# Fitting a minibinder to a UspA domain

How can a small helical protein grip a surface where greasy side chains lie among acidic ones? It has to cover the nonpolar patches without stranding charges or backbone groups that would otherwise bond to water. That is the problem posed by this site on a UspA domain-containing protein from Planctomycetota.

Target sequence: MRVLLAVDSSPYSQQAVEFASHLPLRKPVDFDLVSVVAPPMLVDTGGMSMPMDFGSFLEIETDRSREAIDAVASDLKSQDHVHSVHTHVPIGPPTSALLDVADESGADLIVLGAIGHSAIERVLLGSVSDYVATHADMSTLVVRPTSEADVEPDLQKIMLALSGRPEDERMLTWLRELKLRPNVEVHLVRVLDRFSYYRQDLRQQASDAWQAQHEQAQAQILDFETKLQQLGLNTETHFVESNHVGETLVEYARRHGCDLAVTGDSDSGLLTRVFLGSTSRYVLRHADCSVLIIRDREDRAKAHRQIAEQSLAST

Starting binder, 64 residues: RSPYKLFSRMFELYKEVKRRNNGYVDPRFDSMLFEAWFYAANGARRKLERIAREFIREFRRELR

This is the structural model for those sequences.
């Protein structure tokens, strides 16, 4: 498995690296570490005459980033499950730099801290992490800092946000590749959006179609649970109707103390300008725990081609 | 390609010139590097490509 780790000097980045290094990923693991040097944007219209030491400034900043990233690389190389570690110190905007390295290296997973170097404590999700997680073509893990800094990063409770769509099978594929400890709880959560099926005036006018869909959704979650139990996983199911799916998922994860929320990347009928569905985006931005967004590169490649064809047709 | 990849290649050449000249770099290379950053950051791709070609040409002269 090939993993891209975004590294900066923040304590949040270090927590993300530790979380990723303790994940029971499919072995062997190849790491690409990326620390982006982003010189400040110059806004002065006469800024063409910057100080004659610009090259020296870049050297100092890249040397600092290189030294820090090499220390992380040395620690990772000492681990038995690590096959290779490559380091990158690109100069440019962090969002495009991270995505470019991820695409060029063929990363299966991007790992980011939720909060970057310049963020304040009150920010739940930094702008770089939000952009990368929303636009990446591969699975993305956004690691949130724990309130207890001395607690080891350990997966105890995982929430799977099941959509009832075929894409849920990607979560099963991910879990087959993980060597979770036997005491890890896997919470299968299926939320039916009441407003999607309730365009009529009154809820008490529930139709046979609504009841059939409800029964189908319950059967789907139980079938998925059976597949996970055949892997030896400890499972719990939760099935609920709600007016807001994203809020329900976030509240579930918070109430049950989930360490990780796993979501898909798609939302029905939103293939044009948004590469992350509204439910997944809500969970990403509002969850108190780490979030894993599951993606398939071939499906993303198809989506990109479809968007390009639509753009040509409209011009 | 990303304009920042072209900039990064210029910076690698800048470091090589500096290394070969015992830490000395003609101020023109520093000025061209800064202009290139300004063009990359402002999406001025044609200007970036022109300054990059000039930089590479001057770098090759320094290696002779």
């Amino acid at each position: 498995m090939r993993v891209l780790l975004a590294v900066d000097s923040s304590p949040y980045s270090q927590q993300a690296v530790e979380f990723a290094s303790h994940l029971p990923l499919r072995k062997p693991v190849d790491f690409d570490l990326v620390s982006v040097v982003a010189p400040p944007m110059l806004v002065d219209t006469g800024g063409m005459s910057m100080p004659m030491d610009f090259g020296s400034f870049l050297e100092i900043e890249t040397d600092r980033s290189r030294e820090a990233i090499d220390a992380v690389a040395s620690d990772l190389k000492s681990q038995d499950h690590v096959h290779s570690v490559h380091t990158h110190v690109p100069i440019g905007p962090p969002t495009s730099a991270l995505l470019d390295v991820a695409d060029e290296s063929g990363a299966d997973l991007i790992v980011l801290g939720a909060i970057g170097h310049s963020a304040i404590e009150r920010v739940l999700l930094g702008s770089v992490s939000d952009y990368v997680a929303t636009h990446a073509d591969m699975s993305t893990l956004v690691v949130r800092p724990t309130s207890e800094a001395d607690v080891e990063p350990d997966l105890q409770k995982i929430m799977l946000a099941l959509s009832g769509r075929p894409e849920d099978e990607r979560m099963l594929t991910w879990l087959r590749e993980l060597k979770l400890r036997p005491n890890v709880e896997v919470h299968l959560v299926r939320v039916l959006d009441r407003f999607s099926y309730y365009r009529q005036d009154l809820r008490q006018q529930a139709s046979d179609a609504w009841q059939a869909q409800h029964e189908q959704a319950q059967a789907q979650i139980l079938d998925f649970e059976t597949k996970l139990q055949q892997l030896g996983l400890n499972t719990e199911t939760h099935f609920v109707e709600s007016n807001h799916v994203g809020e329900t998922l976030v509240e579930y994860a918070r109430r049950h103390g989930c360490d990780l929320a796993v979501t898909g990347d798609s939302d029905s009928g939103l293939l044009t300008r948004v590469f992350l569905g509204s439910t997944s985006r809500y969970v990403l931005r509002h969850a108190d725990c780490s979030v894993l967004i599951i993606r398939d590169r071939e499906d993303r490649a198809k989506a990109h081609r479809q968007i390009a064809e639509q753009s040509l047709a409209s011009t | 390609r990303s304009p920042y990849k072209l900039f990064s290649r210029m910076f690698e050449l800048y470091k090589e010139v500096k290394r070969r000249n015992n830490g000395y770099v003609d101020p023109r290379f520093d000025s061209m590097l800064f202009e290139a950053w300004f063009y990359a950051a402002n999406g001025a791709r044609r200007k970036l490509e022109r300054i990059a070609r000039e930089f590479i040409r001057e770098f090759r002269r320094e290696l002779r």

All structures and outcomes here are model predictions, untested by experiment.

Initially, the binder's first helix lies along target L58, E59 and I91, while its second covers target F54 and nearby loops. Each variant is built from, and compared with, the baseline: the best design so far. Substitutions always refer to the binder.

## Around target F54 and L58

Q: Should we expect the F7L, K18M, L33I, E35D variant to bind worse than the baseline?

A: Yes, it is predicted to bind far worse, and no reliable pose emerges. In the baseline, binder F7 touches target F54, L58 and I91, L33 touches target F54, and E35 touches target M48. Methionine cannot reproduce the salt bridge from binder K18 to target E59, one possible cost among four changes.

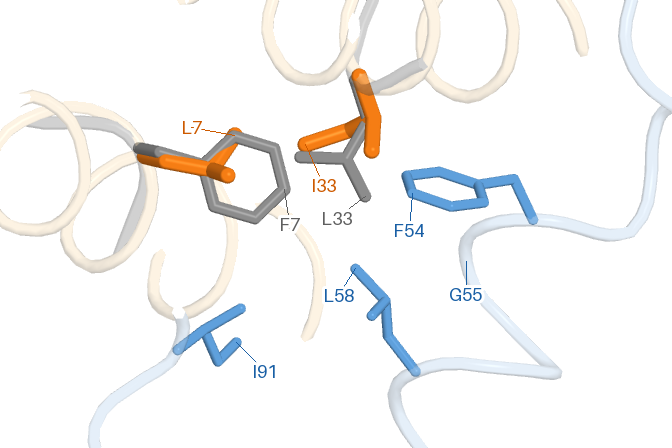
F7L and L33I, overlaid on the baseline pose near target F54, L58 and I91, with old side chains gray, new ones orange and target residues blue. The close-ups each come from a single predicted structure, whose polar contacts are dashed; a bond that most other predictions lack is treated as absent in the text.

Q: Tighter or looser binding after D30N and A40Y?

A: Tighter, the model predicts, and this becomes the baseline. Binder A40 has no steady contact, whereas Y40 lies against target G92 and P93 and hydrogen-bonds to the I91 backbone. Binder N30 keeps a bond to the target G55 backbone, loses one to F54, and removes a negative charge near D53. Either the added packing or the charge relief could help.

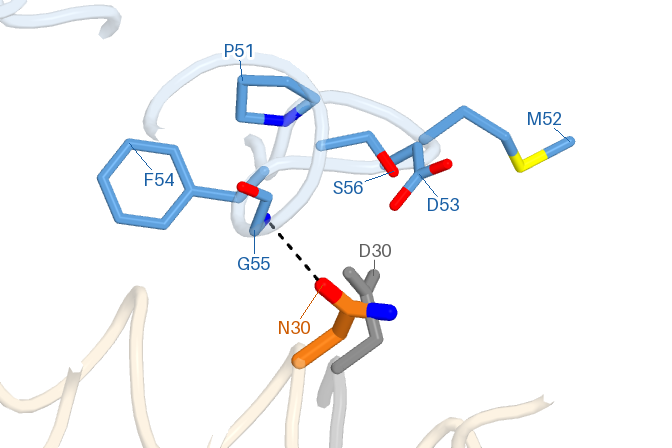
D30N beside target D53, F54 and G55.

Q: Do F11M, L33F and F34M damage the interface?

A: Yes, predicted binding suffers badly. Both methionines keep their predecessors' partners, and binder F33 adds target G55. Elsewhere, binder F7 loses target L58 and binder W37 loses target I91, but these small shifts hardly explain so large a drop.

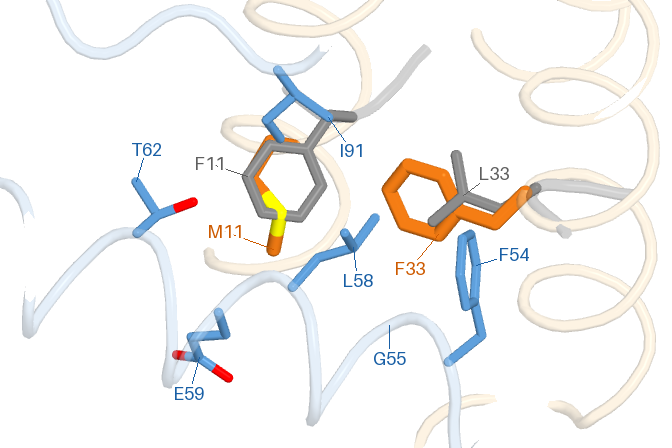
F11M and L33F near target F54, L58, E59 and I91.

## The proline loop and the methionine loop

Q: Is the Y4L, F11L, K15R, Y40H variant likely to fall behind the baseline?

A: Yes, far behind in predicted binding, with no trustworthy placement. Binder F11 and K15 both meet target E59 in the baseline, while the tyrosines flank the target's P90–P93 loop. Shrinking both tyrosines may cost packing there, though no single substitution can be blamed.

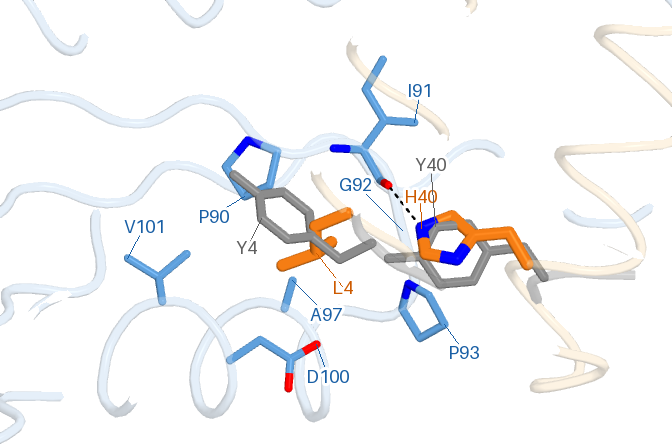
Y4L and Y40H around target P90, I91, P93 and D100.

Q: Do F7Y, K15Y and F34L tighten or loosen binding?

A: They are predicted to loosen it. The new tyrosines retain the old contacts, but binder Y15 offers no positive charge to target E59. Binder L34 keeps target F54 and loses M50, and binder Y40 loses its backbone bond. Which change matters is unclear.

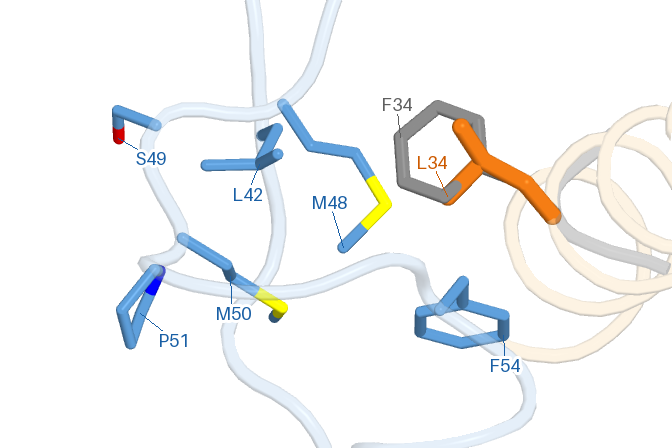
F34L near target M50 and F54.

Q: Can you tell me whether S2E, F34L and F38W harm the interface?

A: Yes, modelled binding suffers. Binder W38 gains a contact with target V43, while L34 again loses target M50. Replacing binder S2, which only grazes target E104, with glutamate puts a negative charge near target D100, so repulsion plausibly contributes.

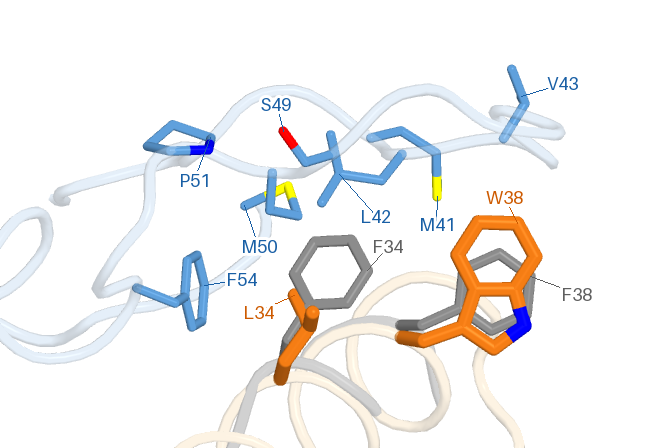
F34L and F38W near target V43, M50 and F54.

Q: Would Y4I, L33K and F34L be expected to weaken binding?

A: Yes, greatly, and the model finds no convincing pose. In the baseline, binder L33 rests on target F54 and L58, a greasy setting that probably suits a charged lysine poorly. The other two substitutions remove rings that touch target P90 and F54.

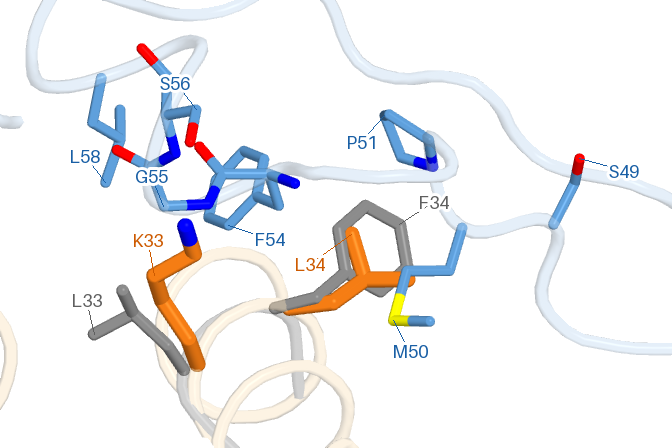
F34L and L33K, overlaid on the baseline pose near target M50, F54 and L58.

Q: A stronger or weaker grip with Y4F, N30Q, W37F and N42D?

A: Much weaker, by prediction. Binder F4 keeps its partners, and Q30 even adds hydrogen bonds to target D53 and the F54 backbone. Binder F37 trades target A38 and P93 for M41, D42 makes no lasting contact, and Y40 loses its backbone bond. Extra hydrogen bonds evidently do not guarantee a better design.

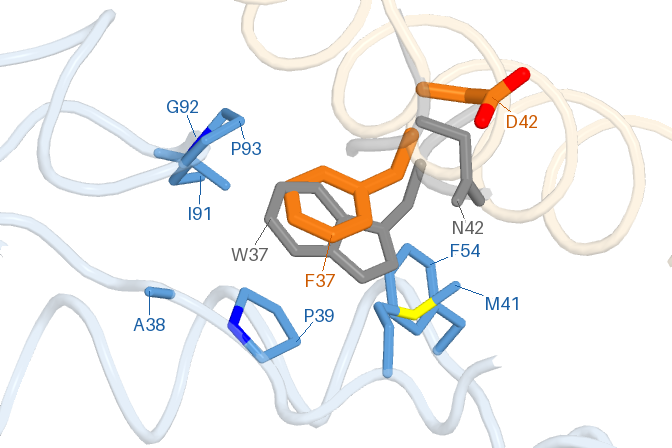
W37F and N42D near target P39, M41, F54 and P93.

## The acidic edges

Q: Do Y4W, F11L, L33I and F34L hurt the interface?

A: Yes, binding is predicted to suffer severely, with no dependable pose. Binder position 4, beside target D100 and E104, grows bulkier, while three residues covering target F54 and L58 shrink or change shape. The cause cannot be singled out.

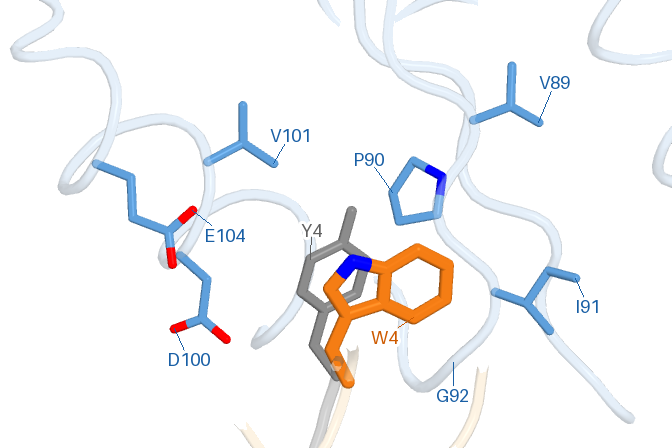
Y4W beside target P90, D100, V101 and E104.

Q: Should the Y4N, K15R, F34M variant bind worse than the baseline?

A: No, predicted binding is about the same, so the baseline stays. Binder N4 exchanges the tyrosine's packing for a hydrogen bond to the target I91 backbone, and M34 loses target M50. Binder R15 forms salt bridges with target E59 and D63. Polar gains may offset lost packing.

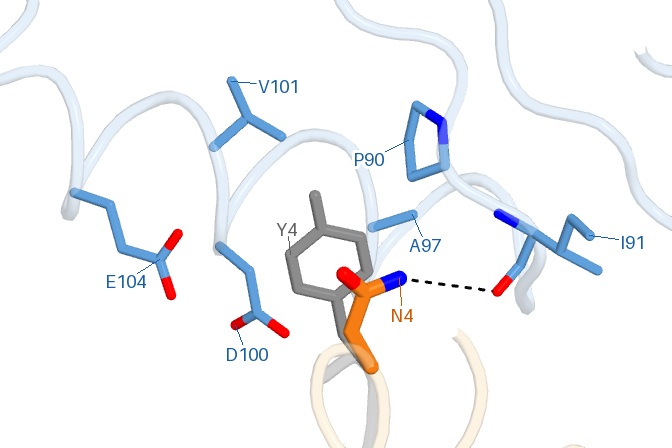
Y4N near target P90, I91 and E104.

## Between target F54 and I91

Q: Tighter or looser after S2T, F11I, F34Q and W37Y?

A: Looser, according to the model. Binder T2 still only brushes target E104, I11 loses target E59, and Q34 sets a polar side chain against target F54. Binder Y37 gains target M41 and a bond to the P39 backbone but loses A38, I91 and P93. Poorer nonpolar coverage is one possible reason.

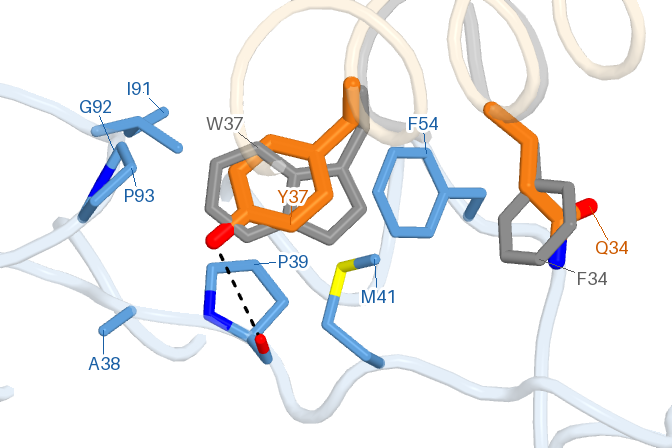
W37Y and F34Q near target P39, M41, F54 and I91.

Q: Would F7L, Y14H, L33F and A41V damage the interface?

A: Yes, the predicted loss is large and the pose uncertain. In the baseline, binder Y14 lies on target G55 and bonds to the S56 backbone, which a shorter histidine may not reach. Binder A41 only skims the target. F7L and L33F, both near target L58, have each appeared in another poor variant, but never alone.

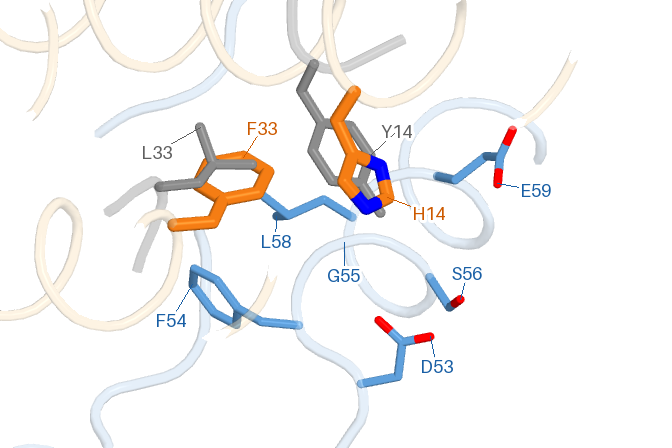
L33F and Y14H near target F54, G55, S56 and L58.

Q: Is the F7M, F11L, W37Y variant expected to bind worse than the baseline?

A: No, it is predicted to bind far better and becomes the baseline. Binder M7 keeps target I91 but loses L58, L11 keeps all its partners, and Y37 trades target A38 and P93 for M41. Binder Y14 gains a hydrogen bond to target S56, while Y40 swaps its backbone bond for one to target D100 and touches S96.

Smaller side chains may let the helices settle differently. F11L and W37Y also occur in poorer variants, so the combination seems to matter.

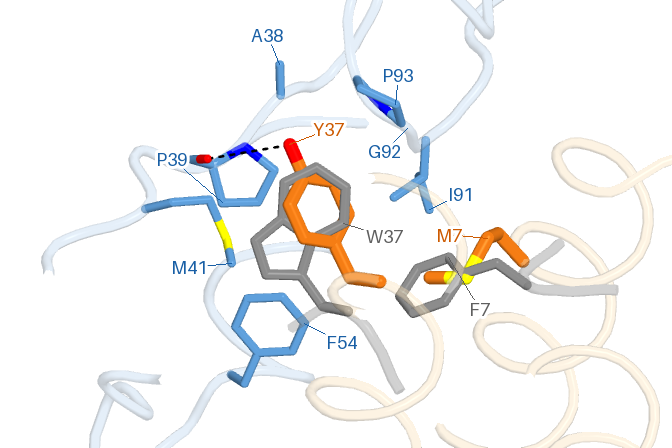
W37Y and F7M near target P39, F54, I91 and G92.

Q: Do Y4W, S8N, L33M and F34V make binding tighter or looser?

A: Tighter in the prediction, and all four are carried forward. Binder S8 has no steady contact, but N8 hydrogen-bonds to the backbone of target V89 and I91. Binder W4 keeps target P90, V101 and the bond to E104, and M33 keeps target F54. Binder V34 also keeps target F54 while giving up M48 through P51. The new backbone bonds are an appealing explanation, though N8 is not tested alone.

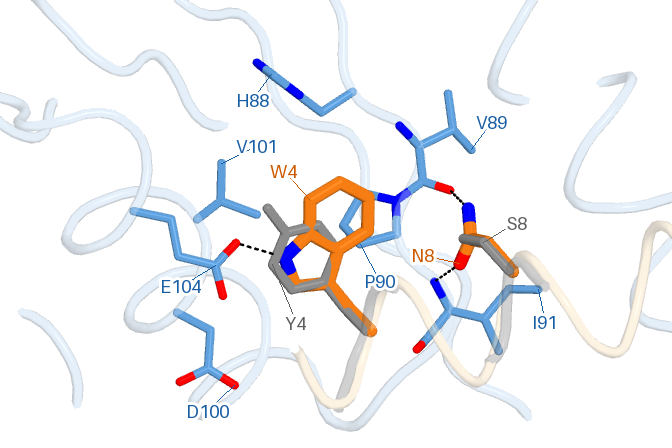
Y4W and S8N beside target V89, P90, I91 and E104.

Q: Could you tell me whether N8L, Y37R and F38W damage the interface?

A: Yes, predicted binding drops sharply, leaving no credible pose. Binder L8 cannot make asparagine's side-chain hydrogen bonds, and R37 brings charge where tyrosine covers target P39, F54 and P93. Both are plausible costs, and binder F38 has little contact to lose.

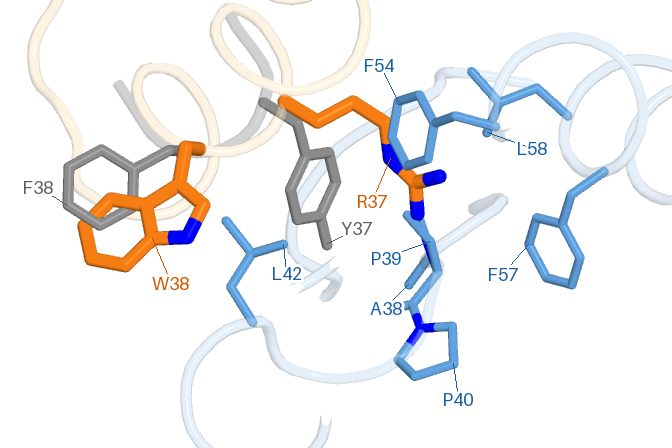
Y37R and F38W, overlaid on the baseline pose near target P39, L42 and F54.

## The whole interface

The best design carries Y4W, F7M, S8N, F11L, D30N, L33M, F34V, W37Y and A40Y. It is predicted to bind far better than the start, with a confidently modelled interface.

Final binder: RSPWKLMNRMLELYKEVKRRNNGYVDPRFNSMMVEAYFYYANGARRKLERIAREFIREFRRELR

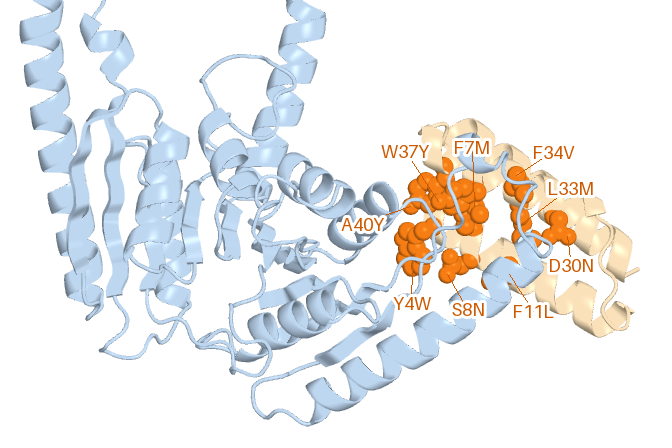
The final complex, with the target pale blue, the binder pale orange and side chains that differ from the start as orange spheres.

The predictions favor moderately sized nonpolar side chains at binder positions 7, 11, 33 and 34, covering target I91, L58 and F54. They favor tyrosines at binder 37 and 40 against target G92 and P93, with tryptophan accommodated at binder 4 beside target P90.

Around this core, the favored design bonds to exposed target backbone through binder N8 and N30, and to target D53 and S56 through binder Y14. Binder K18 and R45 form salt bridges with target E59 and D100.

The predictions argue against acidic side chains near target D100 and charged ones over target F54, while extensive contact with target M48 through P51 appears dispensable. Because every variant changes several residues, these preferences describe combinations rather than the effect of any one substitution.